Side-chain changes in a minibinder designed against a cotton receptor-like kinase

The target is LEAF RUST 10 DISEASE-RESISTANCE LOCUS RECEPTOR-LIKE PROTEIN KINASE-like 2.7 from Gossypium.

Target sequence: MMNENTLRVLDIDPERQILKVAREDYWNSYCPTKFINTSINYDQFNYGSNLRNLTLFYGYYLPTTPTFSVFTNCSINSTLTDMSYATRNMLGDPRYSTCRGIVVVPVYEAAAKDLEVNPMTMQAALRGGFELQWKADNDECRRYRDSDGVCGYNQTSNSFTCFCSDKPSETTCLPPTEGTF

Starting binder sequence: MEEEFEIISYGGYRLSVKKGELILKAEGIKLIFRVDKNDEDYKERVKEFLEILASLLSNAKGPVTIVIKIK

In silico complex, binder last:
């Protein structure tokens, strides 16, 4: 079983089907109580574009990034722990097998670039979050949203359905003969 | 309100409310959405969040009906 990710919703763009989120456990600090890698269910979501993986190394580590940064104020399980980072995915790299924990967090490309020159932007990068795209259809769902409905899938009819204010519709929530589209 | 109040649990998805937050729990992910009823866009924000739930439930087995009331 994958570890549960708790994500804070920062913004929703239904037109692009983009959900902007941030790791809740990193909202106020880069010092987590547990080392949980970021993961999603690819049946429901994809990662957005213009993201880069940030790898956070906790304890016993040998940084290999162009930027060497050590944060010394993490108390994890009553043990002060250093943290360093790389602006790429380094999960599973054997050079870091002795770390207490390794966590991968997506960030925006621009935030990753800021981190390559200024480690003090770490909290801003984490709070800036990343984008997910939820998997629902297609032009049908757009028409449903345009009719003030909510798109969903009805397995009885094997089709996407427009959920209107008080009942589902096989079409839109507005009469299809109205020429207002 | 400190306590979490469950609204619906179906198909492996759970929607609840806790102190001004809508919480959607699915496999491997928990989404927390803050809701401010004083925000003039509040109803639209809630509708957008519930669209995510509707999409996720579309992969659930069996028929599902979701009723959305916007006041």
């Amino acid at each position: 079983m994958m570890n549960e990710n708790t994500l804070r919703v920062l913004d929703i763009d239904p037109e692009r089907q983009i959900l902007k989120v941030a790791r809740e456990d990193y909202w106020n600090s880069y010092c987590p109580t547990k080392f949980i890698n970021t993961s999603i269910n690819y049946d429901q979501f994809n990662y957005g574009s213009n993201l880069r993986n940030l790898t956070l190394f906790y304890g016993y580590y040998l940084p290999t990034t162009p930027t060497f940064s050590v944060f010394t104020n993490c108390s994890i399980n009553s043990t002060l722990t250093d943290m360093s980072y790389a602006t790429r995915n380094m999960l599973g790299d054997p050079r870091y097998s002795t770390c207490r924990g390794i966590v991968v967090v997506p960030v925006y490309e621009a935030a990753a670039k800021d981190l390559e020159v200024n480690p003090m932007t770490m909290q801003a990068a984490l709070r800036g979050g990343f984008e997910l795209q939820w998997k629902a259809d297609n032009d049908e769902c757009r028409r449903y949203r345009d009719s003030d409905g909510v798109c969903g899938y009805n397995q009885t009819s094997n089709s996407f359905t427009c959920f209107c204010s008080d009942k589902p519709s096989e079409t839109t929530c507005l009469p299809p003969t109205e020429g207002t589209f | 309100m400190e306590e979490e109040f469950e609204i619906i649990s179906y198909g492996g998805y759970r929607l609840s409310v806790k102190k001004g937050e809508l919480i959607l729990k699915a496999e491997g992910i928990k989404l927390i959405f803050r809701v401010d009823k004083n925000d003039e866009d509040y109803k639209e924000r809630v509708k957008e969040f519930l669209e995510i739930l509707a999409s996720l439930l579309s992969n659930a087995k069996g028929p599902v009906t979701i009723v959305i009331k916007i006041k």

All structures and effects on binding described here are computed predictions, not laboratory measurements.

Candidate 1 changes the starting binder, the initial baseline, by Ala54→Asp/Leu56→Lys/Ala60→Leu. Helical Leu56 rests on the target's Gln44 and Phe45, while both alanines only graze the target. Modelling suggests poorer binding. No reliable pose emerges, possibly because a charged lysine suits the Phe45 surface poorly.

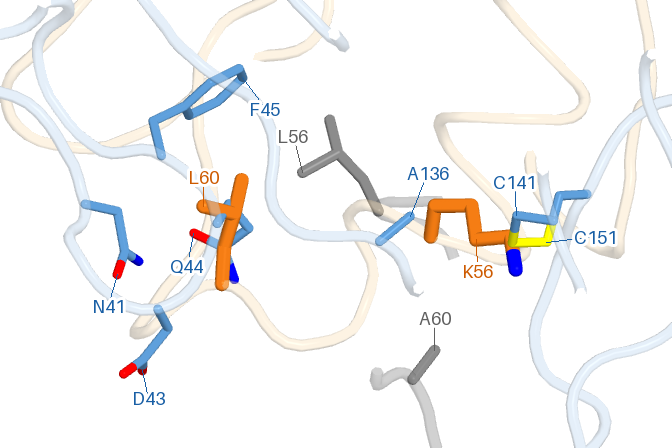
Leu56→Lys/Ala60→Leu overlaid on the earlier pose near target Gln44, Phe45 and Cys151, with old side chains gray, new ones orange and target residues blue. Only one of the repeated predictions is pictured each time, with dashes for its possible hydrogen bonds; the discussion ignores those that don't recur across predictions.

Candidate 2 is Leu31→Tyr/Arg34→Ile/Ala60→Pro. On the binder's fourth strand, Leu31 contacts target Leu7 and Leu19, and Arg34 lies near the like-charged target Arg8; loop residue Ala60 brushes target Gln155. The predicted result is a setback. The pose is uncertain, but tyrosine may be too large and polar for a site lined by leucines.

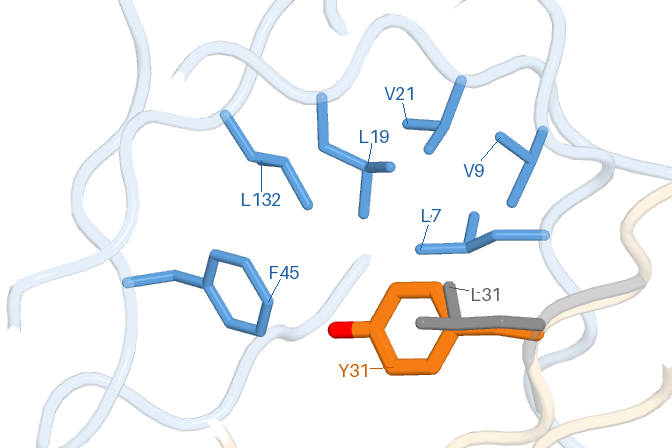
Leu31→Tyr with target Leu7, Val9, Leu19 and Phe45.

Candidate 3 is Ala54→Lys/Asn59→His/Lys61→Glu/Val67→Asp. Ala54, Asn59 and Val67 meet the target only marginally, and Lys61 has no steady contact. The changes appear to lower predicted affinity. Without a dependable pose, the contacts offer no explanation, although aspartate is generally a poor replacement for valine in a strand.

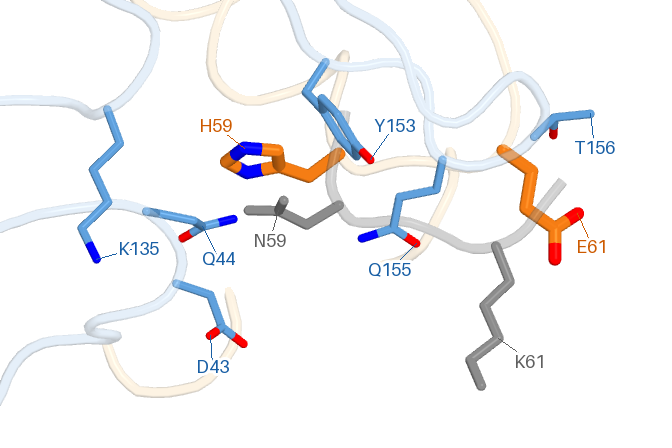
Asn59→His/Lys61→Glu near target Asp43, Gln44 and Gln155.

Candidate 4 is Phe49→Trp/Leu56→Phe, both in the helix. Phe49 lies against target Val9 and Ile12, and Leu56 against target Gln44 and Phe45. Versus the baseline, it is predicted to bind worse. The binder cannot be placed with confidence; two larger side chains may crowd the interface.

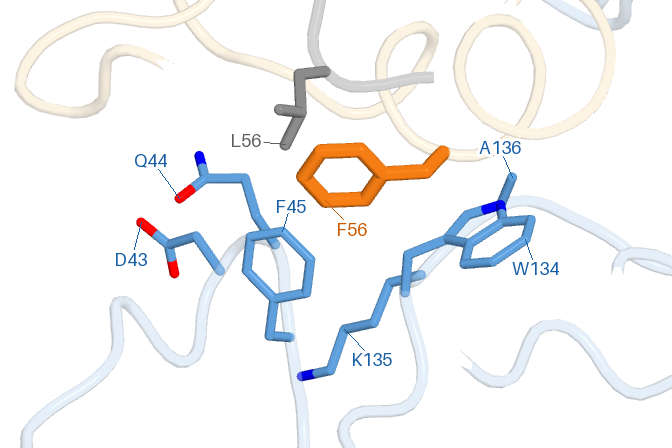
Leu56→Phe overlaid on the earlier pose beside target Gln44, Phe45 and Trp134.

Candidate 5 is Lys30→Ile/Phe49→His/Glu51→Ala. Lys30 pairs through its backbone with target Asn5 and Leu7, Phe49 covers target Val9 and Ile12, and Glu51 forms a salt bridge with target Arg145. Its modelled grip is looser than before. No clear pose results, perhaps because the changes both remove a charge pair and make a hydrophobic contact more polar.

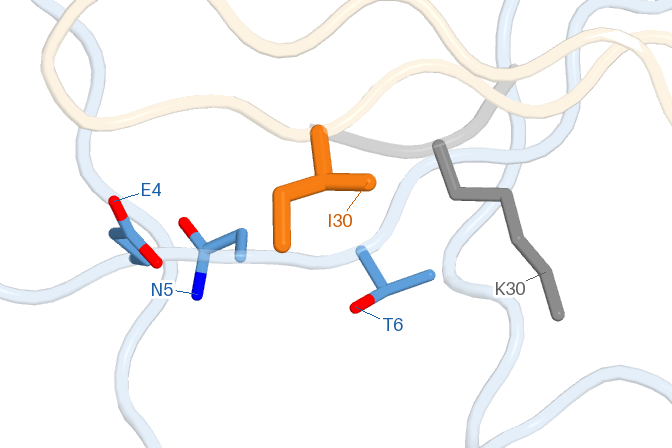
Lys30→Ile beside target Glu4, Asn5 and Thr6.

Candidate 6 trims the helix with Ile52→Val/Leu57→Ala. Ile52 sits against target Ile12, Leu19 and Trp134, whereas Leu57 has no consistent partner. It is predicted to be a stronger binder and becomes the baseline. Val52 keeps all three contacts, while Ala57 meets target Tyr153 and makes a backbone hydrogen bond to target Gln155. The binder's Leu56 gains a backbone hydrogen bond to target Gln44. Less bulk may let the helix settle closer.

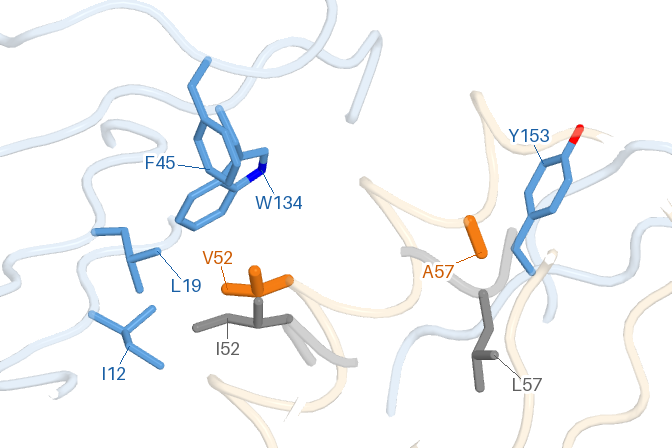
Ile52→Val/Leu57→Ala with target Ile12, Leu19, Trp134 and Tyr153.

Candidate 7 is Phe49→Leu/Glu51→Lys/Pro63→Phe. Phe49 now touches target Ile12, Glu51 pairs with target Arg145 and contacts Cys141 and Cys151, and loop residue Pro63 skims target Gln155. The calculation suggests much poorer binding. The pose is unresolved, but repulsion between Lys51 and the target's arginine is a plausible contributor.

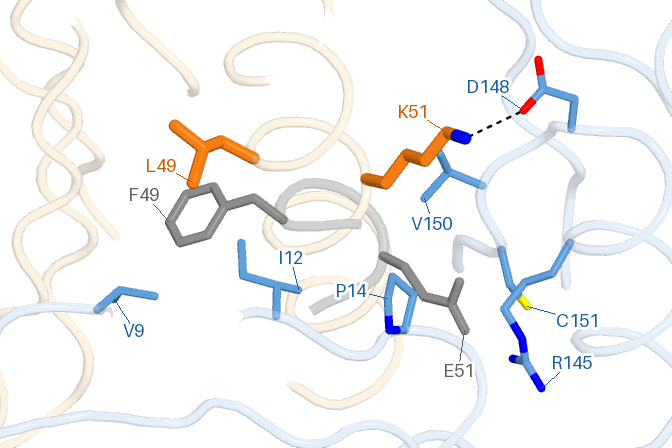
Glu51→Lys/Phe49→Leu near target Val9, Ile12 and Arg145.

Candidate 8 is Arg45→Val/Leu56→Ile. Helical Arg45 makes a salt bridge with target Asp11, and Leu56 still lies on target Gln44 and Phe45. In the model, this is a setback. No trustworthy pose is found. Valine cannot keep the salt bridge, and two β-branched residues may also weaken the helix.

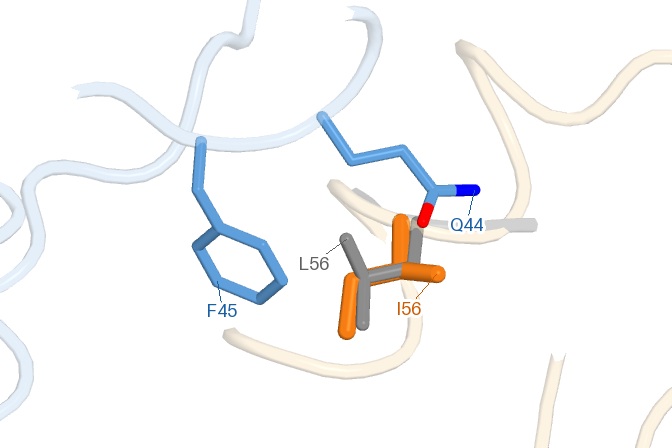
Leu56→Ile beside target Gln44 and Phe45.

Candidate 9 is Ser9→Ile/Gly11→Asn/Glu51→Gln/Ser55→Asp. The binder's Ser9 and Gly11 lack steady contacts, Glu51 pairs with target Arg145, and Ser55 hydrogen-bonds to target Trp134. Predicted affinity rises, and all four changes are carried forward. The pose shifts, leaving Ile9, Asn11 and Gln51 without steady partners. Asp55 keeps the Trp134 bond, touches target Ala136 and takes over the Arg145 salt bridge. Relocating the acid may suit this surface, even though the binder's Lys47 loses its salt bridge with target Asp148.

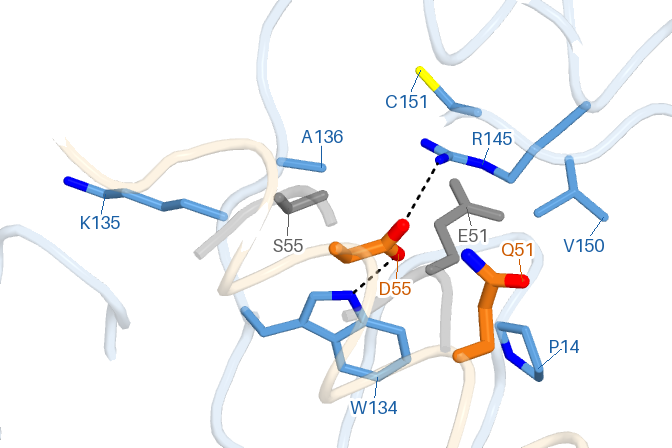
Ser55→Asp/Glu51→Gln with target Trp134, Ala136 and Arg145.

Candidate 10 is Glu27→Lys/Phe49→Met. Loop residue Glu27 grazes target Asn41 and Gln44, and Phe49 rests on target Ile12. It is expected to bind better than the baseline, which it replaces. Both new residues keep the same partners, so their contacts do not explain the gain. The binder's Asn59 exchanges a hydrogen bond to the backbone of target Asp43 for bonds to the backbone of Lys135 and Asp137, which may reflect a better-seated helix.

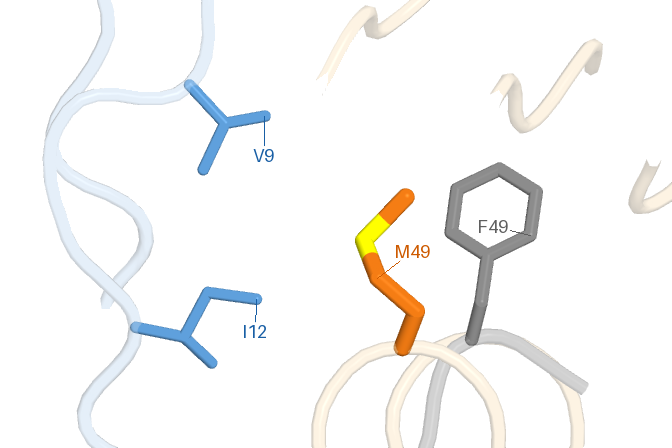
Phe49→Met beside target Val9 and Ile12.

Candidate 11 is Tyr13→Arg/Phe33→Asn/Glu48→Asp/Leu56→Ile. On the second strand, Tyr13 hydrogen-bonds to target Gln44. Phe33 covers target Val9 and Ile12, Glu48 touches that same Ile12, and Leu56 meets target Gln44 and Phe45. The computed grip is far looser than before. In a shifted pose, Arg13 has no steady partner and Asn33 loses Ile12. These losses probably outweigh the added contacts of Asp48 with target Pro14 and Ile56 with target Trp134.

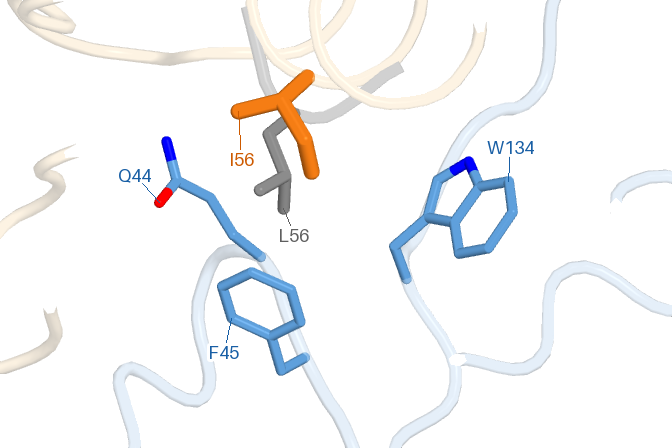
Leu56→Ile with target Gln44, Phe45 and Trp134, the old binder overlaid on the new pose.

Candidate 12 is Tyr13→Met/Lys30→Gln/Ile32→Gln/Arg34→Leu. Tyr13 bonds to target Gln44, Lys30 and Ile32 pair with the target's strand backbone and touch its Thr6, and Arg34 now forms a salt bridge with target Glu24. It is predicted to be a far weaker binder. No convincing pose remains. Methionine and leucine cannot reproduce the two polar interactions, and glutamine favors a strand less than isoleucine does.

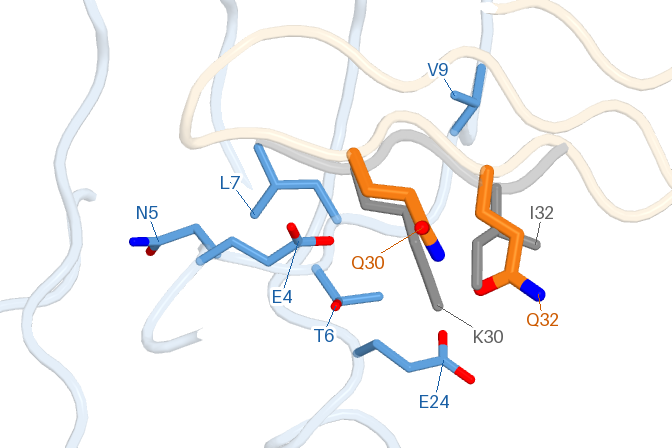
Lys30→Gln/Ile32→Gln overlaid on the earlier pose along target Asn5, Thr6, Leu7 and Val9.

Candidate 13 is Phe33→Ile/Asp55→Trp/Leu56→Met. Phe33 contacts target Val9 and Ile12, Asp55 engages target Trp134 and Arg145, and Leu56 lies on target Gln44 and Phe45. Modelling points to much poorer binding. The placement is unreliable, but a bulky, uncharged tryptophan seems ill suited to the aspartate's polar role.

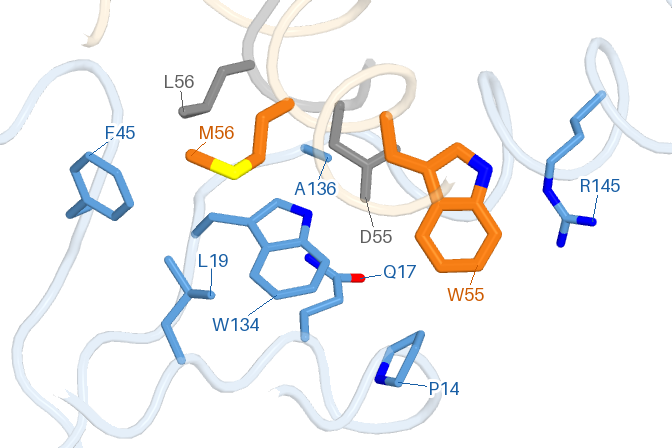
Asp55→Trp/Leu56→Met near target Phe45, Trp134 and Arg145.

Candidate 14 is Ile29→Leu/Phe33→Leu/Arg34→Tyr/Leu53→Phe. On the fourth strand, Ile29 touches target Leu7 and Phe45, Phe33 spans target Val9 and Ile12, and Arg34 pairs with target Glu24. Helical Leu53 has no steady contact. The predicted outcome is a setback. The pose shifts, with Leu29 adding target Asn5 and Phe53 still unengaged. Leu33 no longer reaches Ile12, and Tyr34 meets target Arg8 but trades the Glu24 salt bridge for a hydrogen bond; either change could be costly.

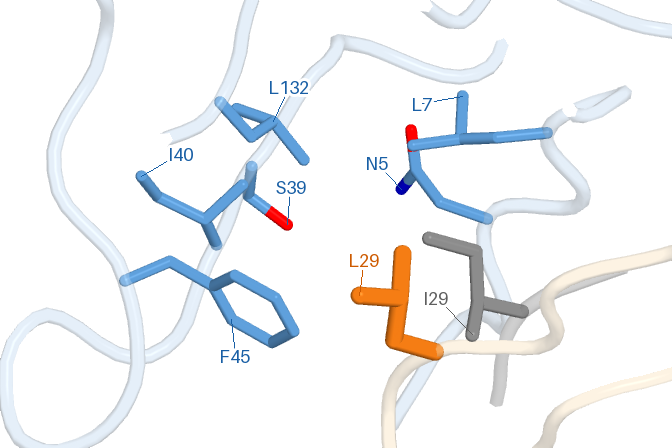
Ile29→Leu with target Asn5, Leu7 and Phe45.

Candidate 15 is Ile29→Leu/Phe33→Met/Asn59→Leu. Ile29 and Phe33 have the partners just described, and helical Asn59 bonds to the backbone of target Lys135 and Asp137. Predicted affinity is higher, and the changes are kept. Leu29 again adds target Asn5, Met33 retains both Val9 and Ile12, and Leu59 replaces the hydrogen bonds with packing against target Lys135, Ala136 and Asp137. The binder's Arg45 regains its salt bridge with target Asp11. Since Leu29 also appears in candidate 14, the difference lies elsewhere, perhaps partly in methionine's longer reach.

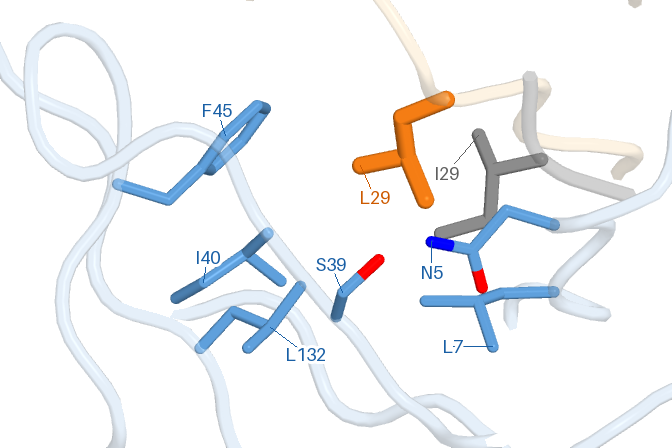
Ile29→Leu beside target Asn5, Leu7 and Phe45.

Candidate 15 is the best design overall, combining the changes from candidates 6, 9, 10 and 15. Its interface is modelled with confidence, and it is predicted to bind far better than the starting design.

Final binder sequence: MEEEFEIIIYNGYRLSVKKGELILKAKGLKLIMRVDKNDEDYKERVKEMLQVLADLASLAKGPVTIVIKIK

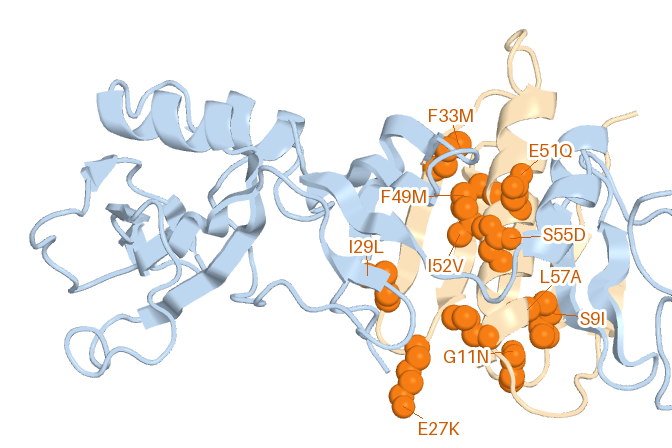
The final complex, with the target pale blue, the binder pale orange and side chains that differ from the start as orange spheres.

The predictions favor a binder that pairs a strand with the target's backbone at Asn5, Leu7 and Val9, through binder positions 30 and 32, and lays a helix alongside. Nonpolar side chains of moderate size suit this face: Leu29 and Leu31 against target Leu7, Met33 and Met49 against Ile12, Val52 against Leu19 and Trp134, Leu56 against Phe45, and Leu59 against the Lys135–Asp137 loop. The favored polar links join binder Tyr13, Arg34, Arg45 and Asp55 to target Gln44, Glu24, Asp11 and Trp134, respectively.

The predictions disfavor candidates with new aromatic bulk at binder positions 31, 49, 55 or 56, a residue at 33 that falls short of target Ile12, a positive charge facing target Arg145, or any tested replacement of Tyr13, Arg34, Arg45 or Leu56. Because every candidate combines several changes, these preferences remain inferences rather than isolated effects.